Side-chain edits at the interface between an antibody Fv and an actinomycete monooxygenase

The binder covers a patch of an actinomycete monooxygenase made mostly of strands, together with adjoining loops and a short stretch of helix. This surface combines exposed backbone groups with threonine, valine and several charged side chains. The binder is an antibody Fv with a heavy chain (HC) and a light chain (LC). All structures and binding outcomes here come from computational prediction, and none is measured.

Target sequence: MAEIPIPSREFRRVLGGFASGVTVITAMVDGVPVGMTCQSFFSLSLDPPLVAFSPSRRSASYPLIRQSGSFCVNILEASQQALCEQFSRTGTDKWKGVSWTTGVTGSPLLEGALASIDCRLDQELETGDHYLTIGRVVELDAVEGREPLLFFNGGYERLCSTAA

Starting design: VH: QVQLVQSGAEVKKPGSSVKVSCKASGYTFTDDFIHWVRQAPGQGLEWMGIINPFNGNIYYNQRFKGRVTITADESTSTAYMELSSLRSEDTAVYYCARNNVEEGYTDYWGQGTLVTVSS VL: DIVMTQTPLSLSVTPGQPASISCRSSQSLPGSLAIKRLHWYLQKPGQSPQLLIYKASNRASGVPDRFSGSGSGTDFTLKISRVEAEDVGVYYCMQFLPNQSTFGQGTKLEIK

A model of the two together, with the target as the first chain:
């Protein structure tokens, strides 16, 4: 019996039609900040307050985030495309020129973000070539009037401008 | 019932070191942070540093110029603070306190340990 | 470094009268974080500090409703609507940051 594979390109093409916000997941390990760009973020529960994100098993940054036991989800603001790209690179100083403050878990809260969601790592599941990482929210904040950075069909977008 | 029990009072000579212990009970030791705070006679509270026992992350008050060392031993649920190169100005009551990470505030304090530095 | 400044440093109050203690931070935290990180402690004579108010305005368990906290940004206030003899002690505001926690100088409350 032959298995019919779904080509990776086709999978990405179809799923790219699901527009999303963009996040940077941040943590602190041995006094050193770590972070990774993550698109696969969503809310899970109101009571208890749970969120989730889905890092690749190949991520160099995620094992450090796991080691910390806590993390912040930074929802990026419309003008933060450069910051998003900076945190998506590997083998570079991701924190060069980055301004941040410390959350109650010790995790970095990125300046300029639309929102911050500071979490304890609650649970991690292995799901194919990714993890499903669940955070229990201990503190969150959002800045009123800021708009999200969006990702759609492999490109960055913004909310539509108000009609004149 | 959360409880933090500290080691007993100590008398030390200038130039020596002191290590104060803080045994935690009534909660999962690695869930929350431990602060160290001191209070010189007739003076206010001075923050010394904090440790996350889960991952060993530590932050120190820079005023101690690297004289303070904070550690934690998960197997005994005990935090330690060691202050070296003692001076007479280090005479104080030393407290440990739990910072409840989920709540975001410090809720329980140890009984305090008097360290007296005299020649 | 963040400095927390309390005023007054000493307060002598007739029983039954109100008291007010001010706490000012040298730096504002972004958004609503300043409120979430500002706590008040009471140290009664001969005792360890105990939590009184957390996150600027929430009373800790067992704290009477005559205690209230308010404020935002850099300016915070603790009020006691009617001071009682058991309220004597030193009151501290604290800004909690895991990398840099700071206490105010303390305000000693005495009964006239």
């Amino acid at each position: 019996m032959a298995e019919i594979p779904i080509p990776s390109r086709e999978f990405r093409r179809v799923l790219g039609g699901f527009a999303s916000g963009v996040t940077v997941i941040t943590a602190m390990v041995d006094g050193v900040p770590v972070g990774m760009t993550c698109q696969s973020f969503f809310s899970l529960s109101l009571d208890p307050p749970l969120v989730a994100f889905s890092p690749s098993r190949r991520s160099a940054s995620y094992p450090l985030i796991r080691q910390s036991g806590s993390f912040c989800v930074n929802i990026l603001e419309a003008s933060q495309q450069a910051l998003c790209e900076q945190f998506s690179r590997t083998g570079t100083d991701k924190w060069k020129g980055v301004s941040w403050t410390t959350g109650v878990t010790g995790s970095p809260l990125l300046e300029g973000a639309l929102a911050s969601i500071d979490c304890r790592l609650d649970q991690e599941l292995e799901t194919g070539d990714h993890y499903l990482t669940i955070g229990r929210v201990v503190e969150l904040d959002a800045v009123e009037g800021r708009e999200p950075l969006l990702f759609f069909n492999g490109g960055y977008e913004r909310l539509c401008s108000t009609a004149a | 019932q959360v409880q933090l029990v500290q080691s007993g009072a100590e008398v030390k000579k200038p130039g020596s070191s002191v290590k104060v212990s803080c045994k935690a009970s009534g909660y999962t030791f690695t869930d929350d942070f431990i602060h160290w705070v001191r209070q010189a006679p007739g003076q206010g509270l001075e923050w010394m540093g904090i440790i996350n026992p889960f991952n060993g992350n530590i932050y120190y008050n820079q005023r101690f110029k690297g004289r303070v060392t904070i550690t934690a031993d998960e197997s005994t649920s005990t935090a330690y603070m060691e202050l070296s190169s003692l001076r007479s100005e280090d005479t104080a009551v030393y407290y440990c306190a739990r910072n409840n990470v989920e709540e975001g505030y410090t809720d329980y304090w140890g009984q305090g340990t008097l360290v007296t530095v005299s020649s | 470094d963040i400095v927390m400044t309390q005023t007054p440093l000493s307060l002598s109050v007739t029983p039954g009268q109100p008291a007010s203690i001010s706490c000012r931070s040298s730096q504002s935290l972004p958004g609503s974080l300043a409120i979430k990180r500002l706590h008040w402690y009471l140290q009664k004579p001969g005792q360890s500090p105990q939590l009184l108010i957390y996150k600027a305005s929430n009373r800790a368990s067992g704290v009477p409703d005559r205690f209230s906290g308010s404020g935002s940004g850099t300016d915070f206030t603790l009020k006691i609507s009617r001071v009682e003899a058991e309220d004597v002690g030193v009151y501290y505001c604290m800004q909690f940051l895991p990398n840099q926690s700071t206490f105010g100088q303390g305000t000693k409350l005495e009964i006239k």

Numbering is sequential along each chain. Binder residues carry an HC or LC prefix, and unprefixed residues belong to the target. At the start, CDR-H2 lies against Met28 to Asp30 and Ser68, CDR-H1 and CDR-H3 meet at Arg120, and the LC covers Thr102 to Gly106 and Glu139 to Asp141. Each step edits the running best, initially the starting design, and only predicted improvements are carried forward.

In step 1, HC Asn57 to Glu is predicted to weaken binding greatly. In CDR-H2, the asparagine hydrogen-bonds to the backbone of Met28 and Asp30 and rests against Val29, whereas the variant cannot be placed reliably on the target. Glutamate is longer and lacks the amide's hydrogen-bond donor, so it probably cannot keep those bonds.

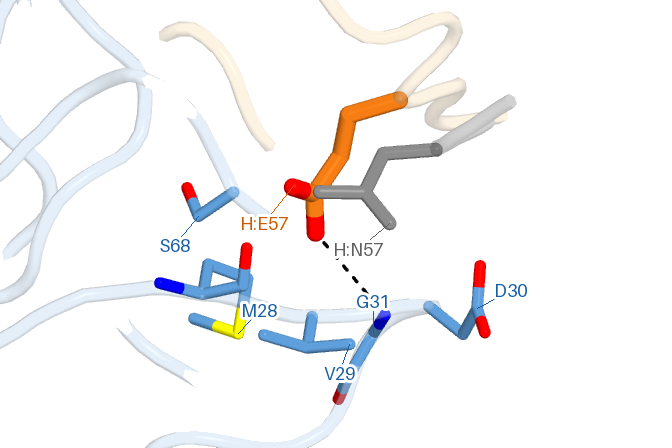
HC Asn57 to Glu beside Met28, Val29 and Asp30, with the old side chain gray, the new one orange and target residues blue. The close-ups each come from a single predicted structure, whose polar contacts are dashed; the text counts only contacts that most of the models share.

Step 2 combines LC Leu33 to His with LC Arg37 to Ser, and by the model's reckoning the variant is a much weaker binder than the running best. In CDR-L1, the leucine touches Leu109 and Asp141, while the arginine bonds to the Thr102 backbone, lies along Gly103 and Val104 and forms a salt bridge with Glu139. The variant's placement is uncertain. Serine seems too short to replace arginine, although either edit may contribute.

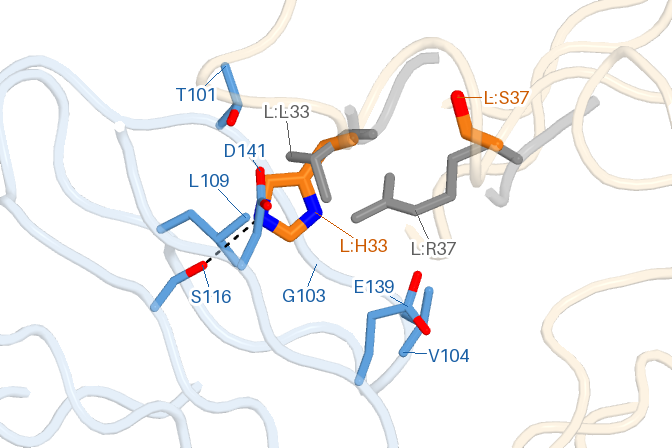
LC Leu33 to His and LC Arg37 to Ser near Val104, Leu109, Glu139 and Asp141.

In step 3, HC Val101 to Ile appears in the prediction to improve binding to the target, and the edit is kept. The CDR-H3 valine rests on Arg120, while isoleucine only grazes Thr105, Arg120 and Val138. Elsewhere, HC Asn57 gains contact with Met28 and a bond to the Gly31 backbone, and HC Glu102 trades its packing and salt bridge at Arg136 for packing against Arg120. Isoleucine's own contacts do not explain the gain, which may reflect a small shift in seating.

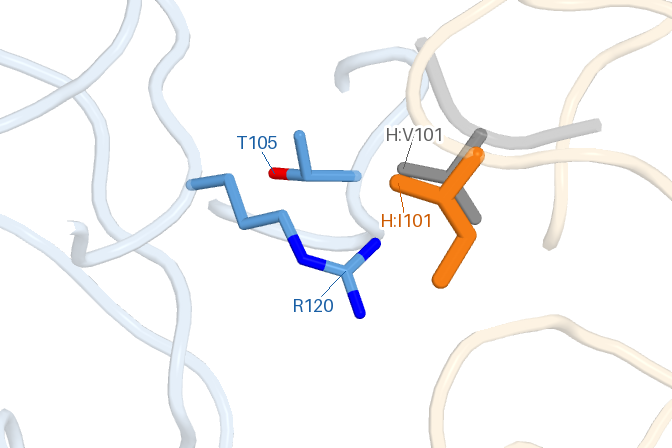
HC Val101 to Ile beside Thr105 and Arg120.

Step 4 pairs HC Asp32 to Asn with LC Asn99 to Gly, and against the running best the variant loses heavily on predicted affinity. The CDR-H1 aspartate sits at the edge of Arg120, and the CDR-L3 asparagine touches and hydrogen-bonds to Thr102. No dependable complex emerges, so the lost charge and the lost side chain are both possible causes.

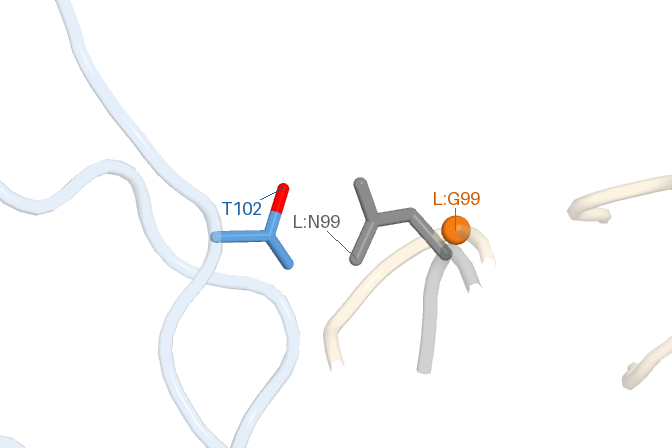
LC Asn99 to Gly beside Thr102, with the variant overlaid on the earlier design's pose.

For step 5, LC Asn99 to Gln, the computed comparison with the running best is negative for binding. Glutamine still touches Thr102 but loses the hydrogen bond, suggesting that its extra methylene carries the amide out of position. Packing also shifts in CDR-L1, and HC Glu102 no longer rests on Arg120.

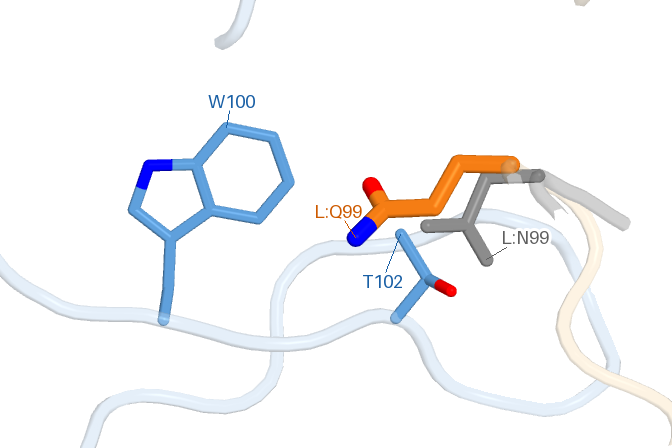
LC Asn99 to Gln near Trp100 and Thr102.

In step 6, LC Gly31 to Ile with LC Lys36 to Gly makes the modelled interaction much weaker relative to the running best. In CDR-L1, the original glycine skims Asp141, and the lysine lies against Glu139 and bonds to the Leu140 backbone. The variant has no well-defined binding position. Removing the lysine side chain and relocating a flexible glycine could each unsettle this loop.

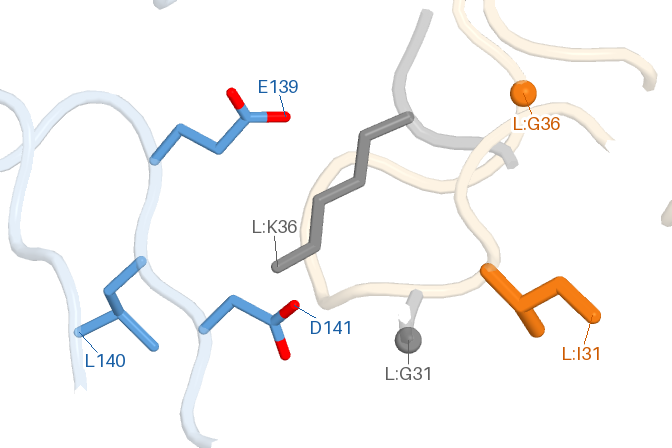
LC Gly31 to Ile and LC Lys36 to Gly along Glu139, Leu140 and Asp141.

Step 7, HC Ile101 to Val with LC Asn99 to Pro, appears in the model to impair binding severely. The first edit undoes step 3 near Arg120, and the second removes the amide that bonds to Thr102. The new contacts cannot be read with confidence, but proline also lacks a backbone NH and may distort CDR-L3.

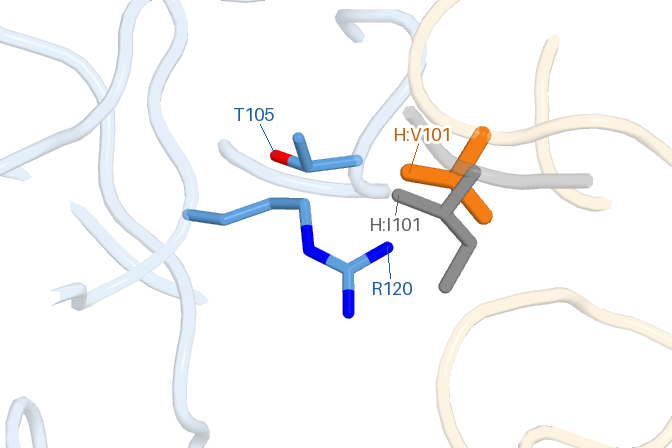
HC Ile101 to Val beside Thr105 and Arg120.

The step 8 variant, HC Asn57 to Phe with LC Ser32 to Tyr, loses to the running best by a wide margin on predicted affinity. The asparagine bonds to the backbone of Met28, Asp30 and Gly31, and the CDR-L1 serine bonds to Asp141. With aromatic rings at both sites the model finds no convincing fit, perhaps because these close polar contacts leave little room.

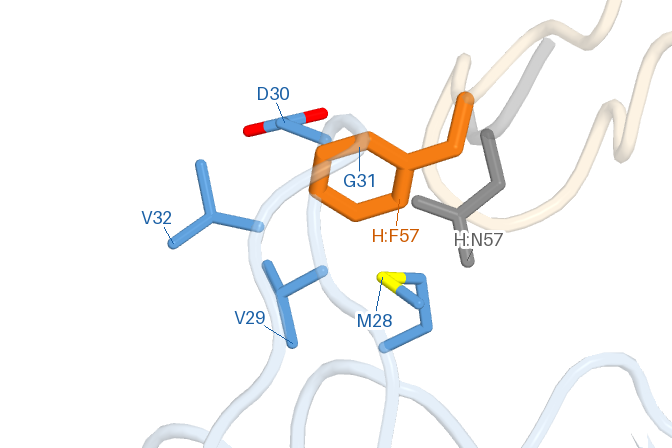
HC Asn57 to Phe near Met28 through Val32, with the variant overlaid on the earlier design's pose.

Step 9 joins HC Phe33 to Met with HC Glu102 to Asp, and the computed outcome against the running best is negative for binding. In CDR-H1, methionine touches Thr105 as phenylalanine does, while in CDR-H3 aspartate replaces packing against Arg120 with a salt bridge. These contacts do not account for the decline, though a flexible methionine may cover Thr105 less well than a ring.

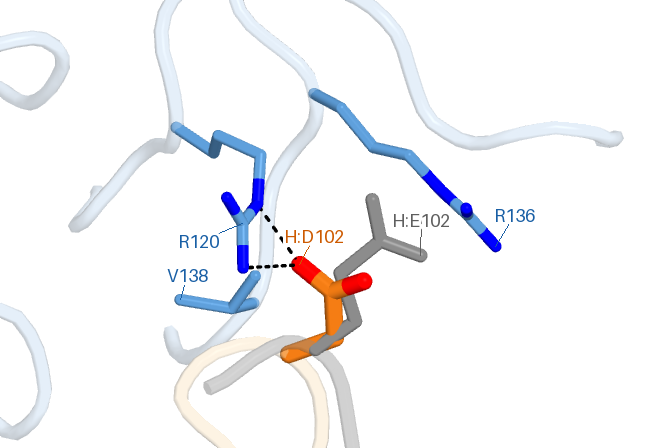
HC Glu102 to Asp near Arg120, Arg136 and Val138.

In step 10, HC Asp32 to Lys with HC Phe54 to Tyr makes the predicted interaction much weaker than in the running best. The aspartate borders Arg120 and the CDR-H2 phenylalanine covers Ser68 and Gly69, but the variant's arrangement is unresolved. Lysine may repel Arg120, and the tyrosine hydroxyl may be hard to accommodate.

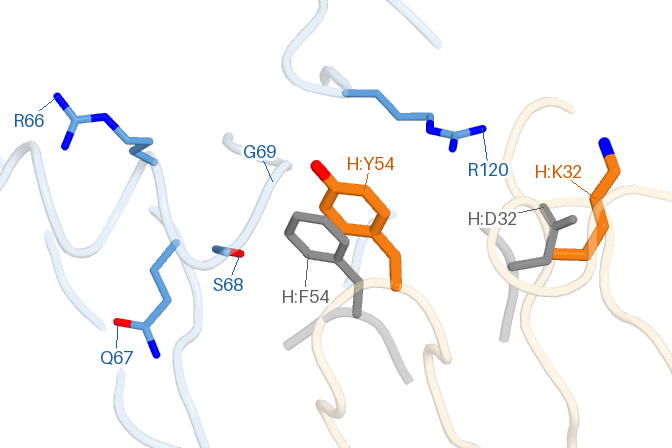
HC Asp32 to Lys and HC Phe54 to Tyr near Gln67, Ser68, Gly69 and Arg120.

In step 11, HC Ile101 to Glu is expected to weaken binding sharply. Isoleucine lightly contacts Thr105, Arg120 and Val138, and the glutamate variant yields no trustworthy complex. Despite the nearby arginine, this site seems to suit a nonpolar side chain, possibly because partly burying a carboxylate is costly.

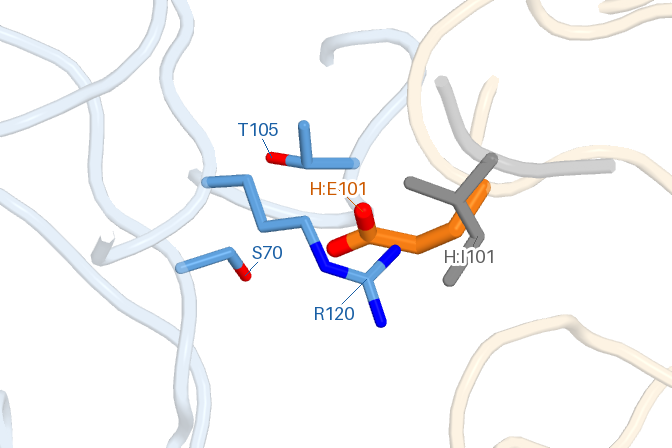
HC Ile101 to Glu near Ser70, Thr105 and Arg120, with the variant overlaid on the earlier design's pose.

Step 12 combines LC Ser32 to Asn with LC Asn99 to Ser, and by the model's reckoning the variant is a much stronger binder than the running best. Both edits are kept. LC Asn32 bonds to Asp141 through its backbone, replacing the serine's side-chain bond. LC Ser99 retains the packing and hydrogen bond at Thr102 and adds a backbone bond. In CDR-H2, HC Tyr59 gains contact with Met28 and Thr102 and a bond to the Gly106 backbone, while Arg120 loses its salt bridge with HC Asp31 and its packing with HC Glu102. The shorter LC Ser99 may allow a closer approach, but neither edit is tested alone.

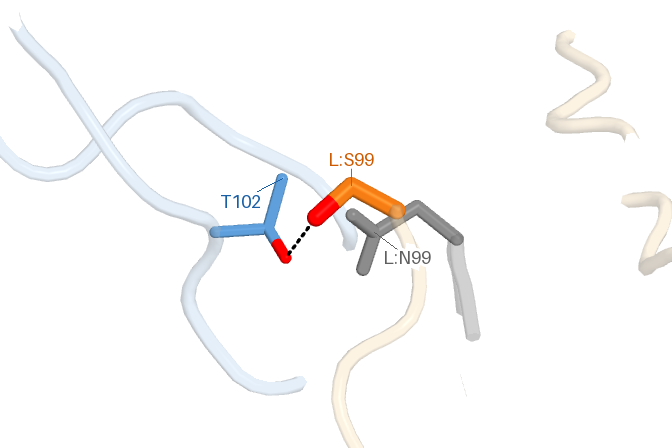
LC Asn99 to Ser beside Thr102.

Step 13, HC Asn55 to His with LC Leu97 to Gln, appears in the prediction to impair binding greatly. In CDR-H2, asparagine bonds to both the backbone and side chain of Ser68, whereas histidine touches Gln67 and Ser68 and bonds to the Gln67 backbone. In CDR-L3, glutamine bonds to Thr101, which leucine merely brushes. HC Tyr59 loses contact with Thr102, and HC Glu102 loses a salt bridge with Arg120. The new bonds apparently fail to repay these losses.

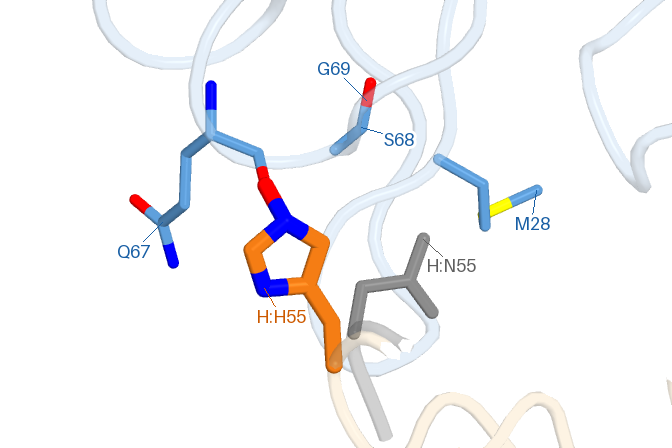
HC Asn55 to His near Met28, Gln67, Ser68 and Gly69.

The step 14 variant, HC Asp31 to Arg with LC Asn32 to Ser, loses to the running best on predicted affinity. In CDR-H1, arginine keeps the backbone bond to Arg120 but brings a like charge close to it. The serine bonds to Asp141 through its side chain in place of the backbone bond. Either change could underlie the decline.

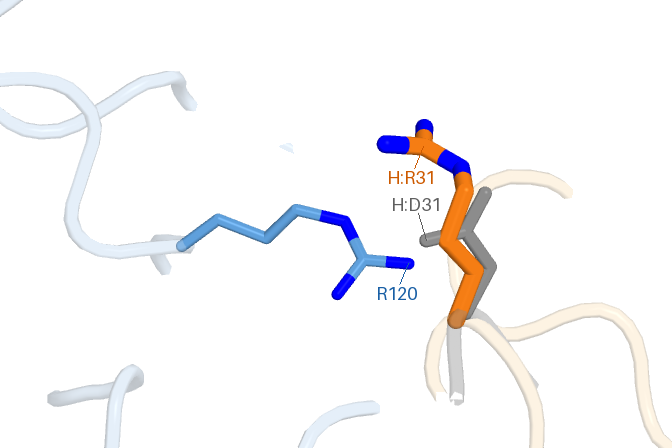
HC Asp31 to Arg beside Arg120.

For step 15, HC Asn57 to Asp with HC Tyr59 to Gln, the computed outcome against the running best is strongly negative for binding. Both original residues touch Met28 and bond to target backbone, and the variant does not settle into a credible position. Aspartate, like glutamate in step 1, lacks the amide donor and may be repelled by Asp30, while glutamine gives up the ring spanning Met28 and Thr102.

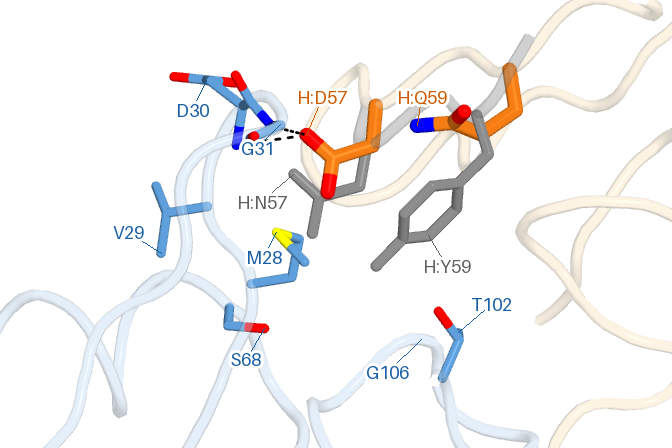
HC Asn57 to Asp and HC Tyr59 to Gln near Met28, Asp30, Thr102 and Gly106.

In step 16, HC Asp31 to Arg with HC Glu102 to Asp makes the modelled interaction stronger relative to the running best, and both edits are kept. HC Arg31 again holds the backbone bond to Arg120 despite the like charge. HC Glu102 forms salt bridges with Arg120 and Arg136 and touches Val138, whereas the shorter aspartate pairs with Arg120 alone, and HC Ile101 now rests against that arginine. Each edit also occurs in a losing pair (steps 9 and 14), so the partner edit or the background probably matters.

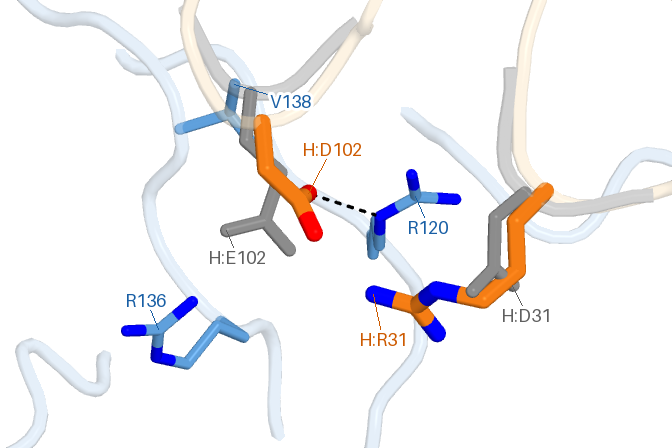
HC Asp31 to Arg and HC Glu102 to Asp near Arg120, Arg136 and Val138.

In step 17, HC Asp32 to Tyr is predicted to weaken binding. The aspartate now forms a salt bridge with Arg120, while tyrosine finds no lasting contact with the target. Arg120 also loses its bond to the HC Arg31 backbone and its packing with HC Ile101, suggesting that the aspartate helps hold it in place.

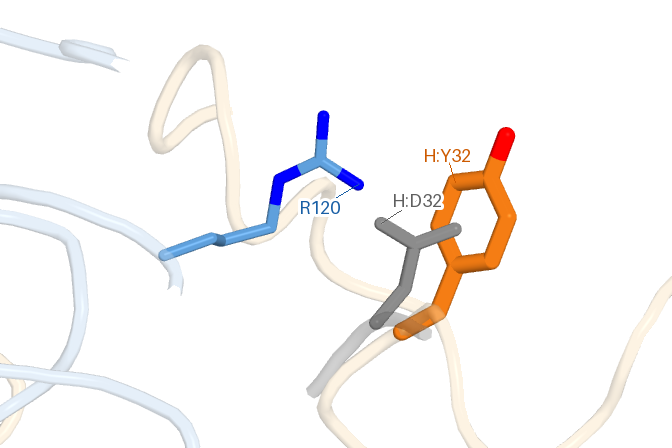
HC Asp32 to Tyr beside Arg120.

The overall best is the step 16 design, which is predicted to bind far better than the start. It carries HC Asp31 to Arg, HC Val101 to Ile, HC Glu102 to Asp, LC Ser32 to Asn and LC Asn99 to Ser, and its interface is modelled with confidence.

Final design: VH: QVQLVQSGAEVKKPGSSVKVSCKASGYTFTRDFIHWVRQAPGQGLEWMGIINPFNGNIYYNQRFKGRVTITADESTSTAYMELSSLRSEDTAVYYCARNNIDEGYTDYWGQGTLVTVSS VL: DIVMTQTPLSLSVTPGQPASISCRSSQSLPGNLAIKRLHWYLQKPGQSPQLLIYKASNRASGVPDRFSGSGSGTDFTLKISRVEAEDVGVYYCMQFLPSQSTFGQGTKLEIK

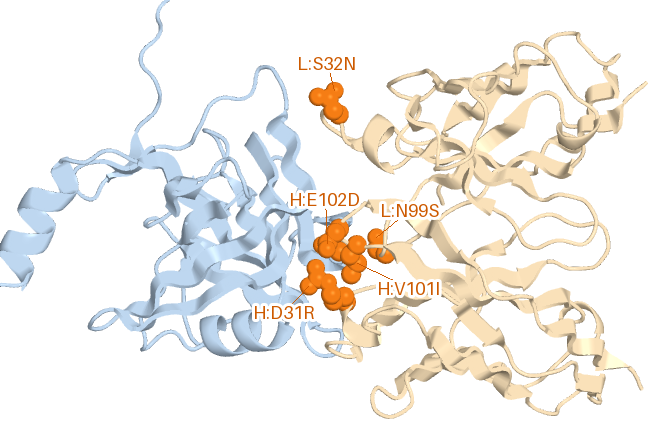
The final complex, with the target pale blue, the binder pale orange and side chains that differ from the start as orange spheres.

The predictions favor a binder that surrounds Arg120 with carboxylates from HC Asp32 and HC Asp102, a backbone bond from HC Arg31 and nonpolar packing from HC Ile101. In CDR-H2, they favor short neutral amides, HC Asn55 at Ser68 and HC Asn57 along the Met28 to Gly31 backbone. The rings of HC Phe33, HC Phe54 and HC Tyr59 cover Thr105, Ser68 and Met28, respectively. The small, polar LC Ser99 bonds to Thr102, the nonpolar LC Phe96 and LC Pro98 cover Val104, and the basic LC Lys36 and LC Arg37 meet Asp141 and Glu139, supported by the LC Asn32 backbone.

Single edits argue against glutamate at HC positions 57 and 101, tyrosine at HC position 32 and glutamine at LC position 99. With less certainty, paired edits argue against removing the basic side chains of CDR-L1, putting rings in place of compact hydrogen-bonding residues, and using glycine or proline at LC position 99.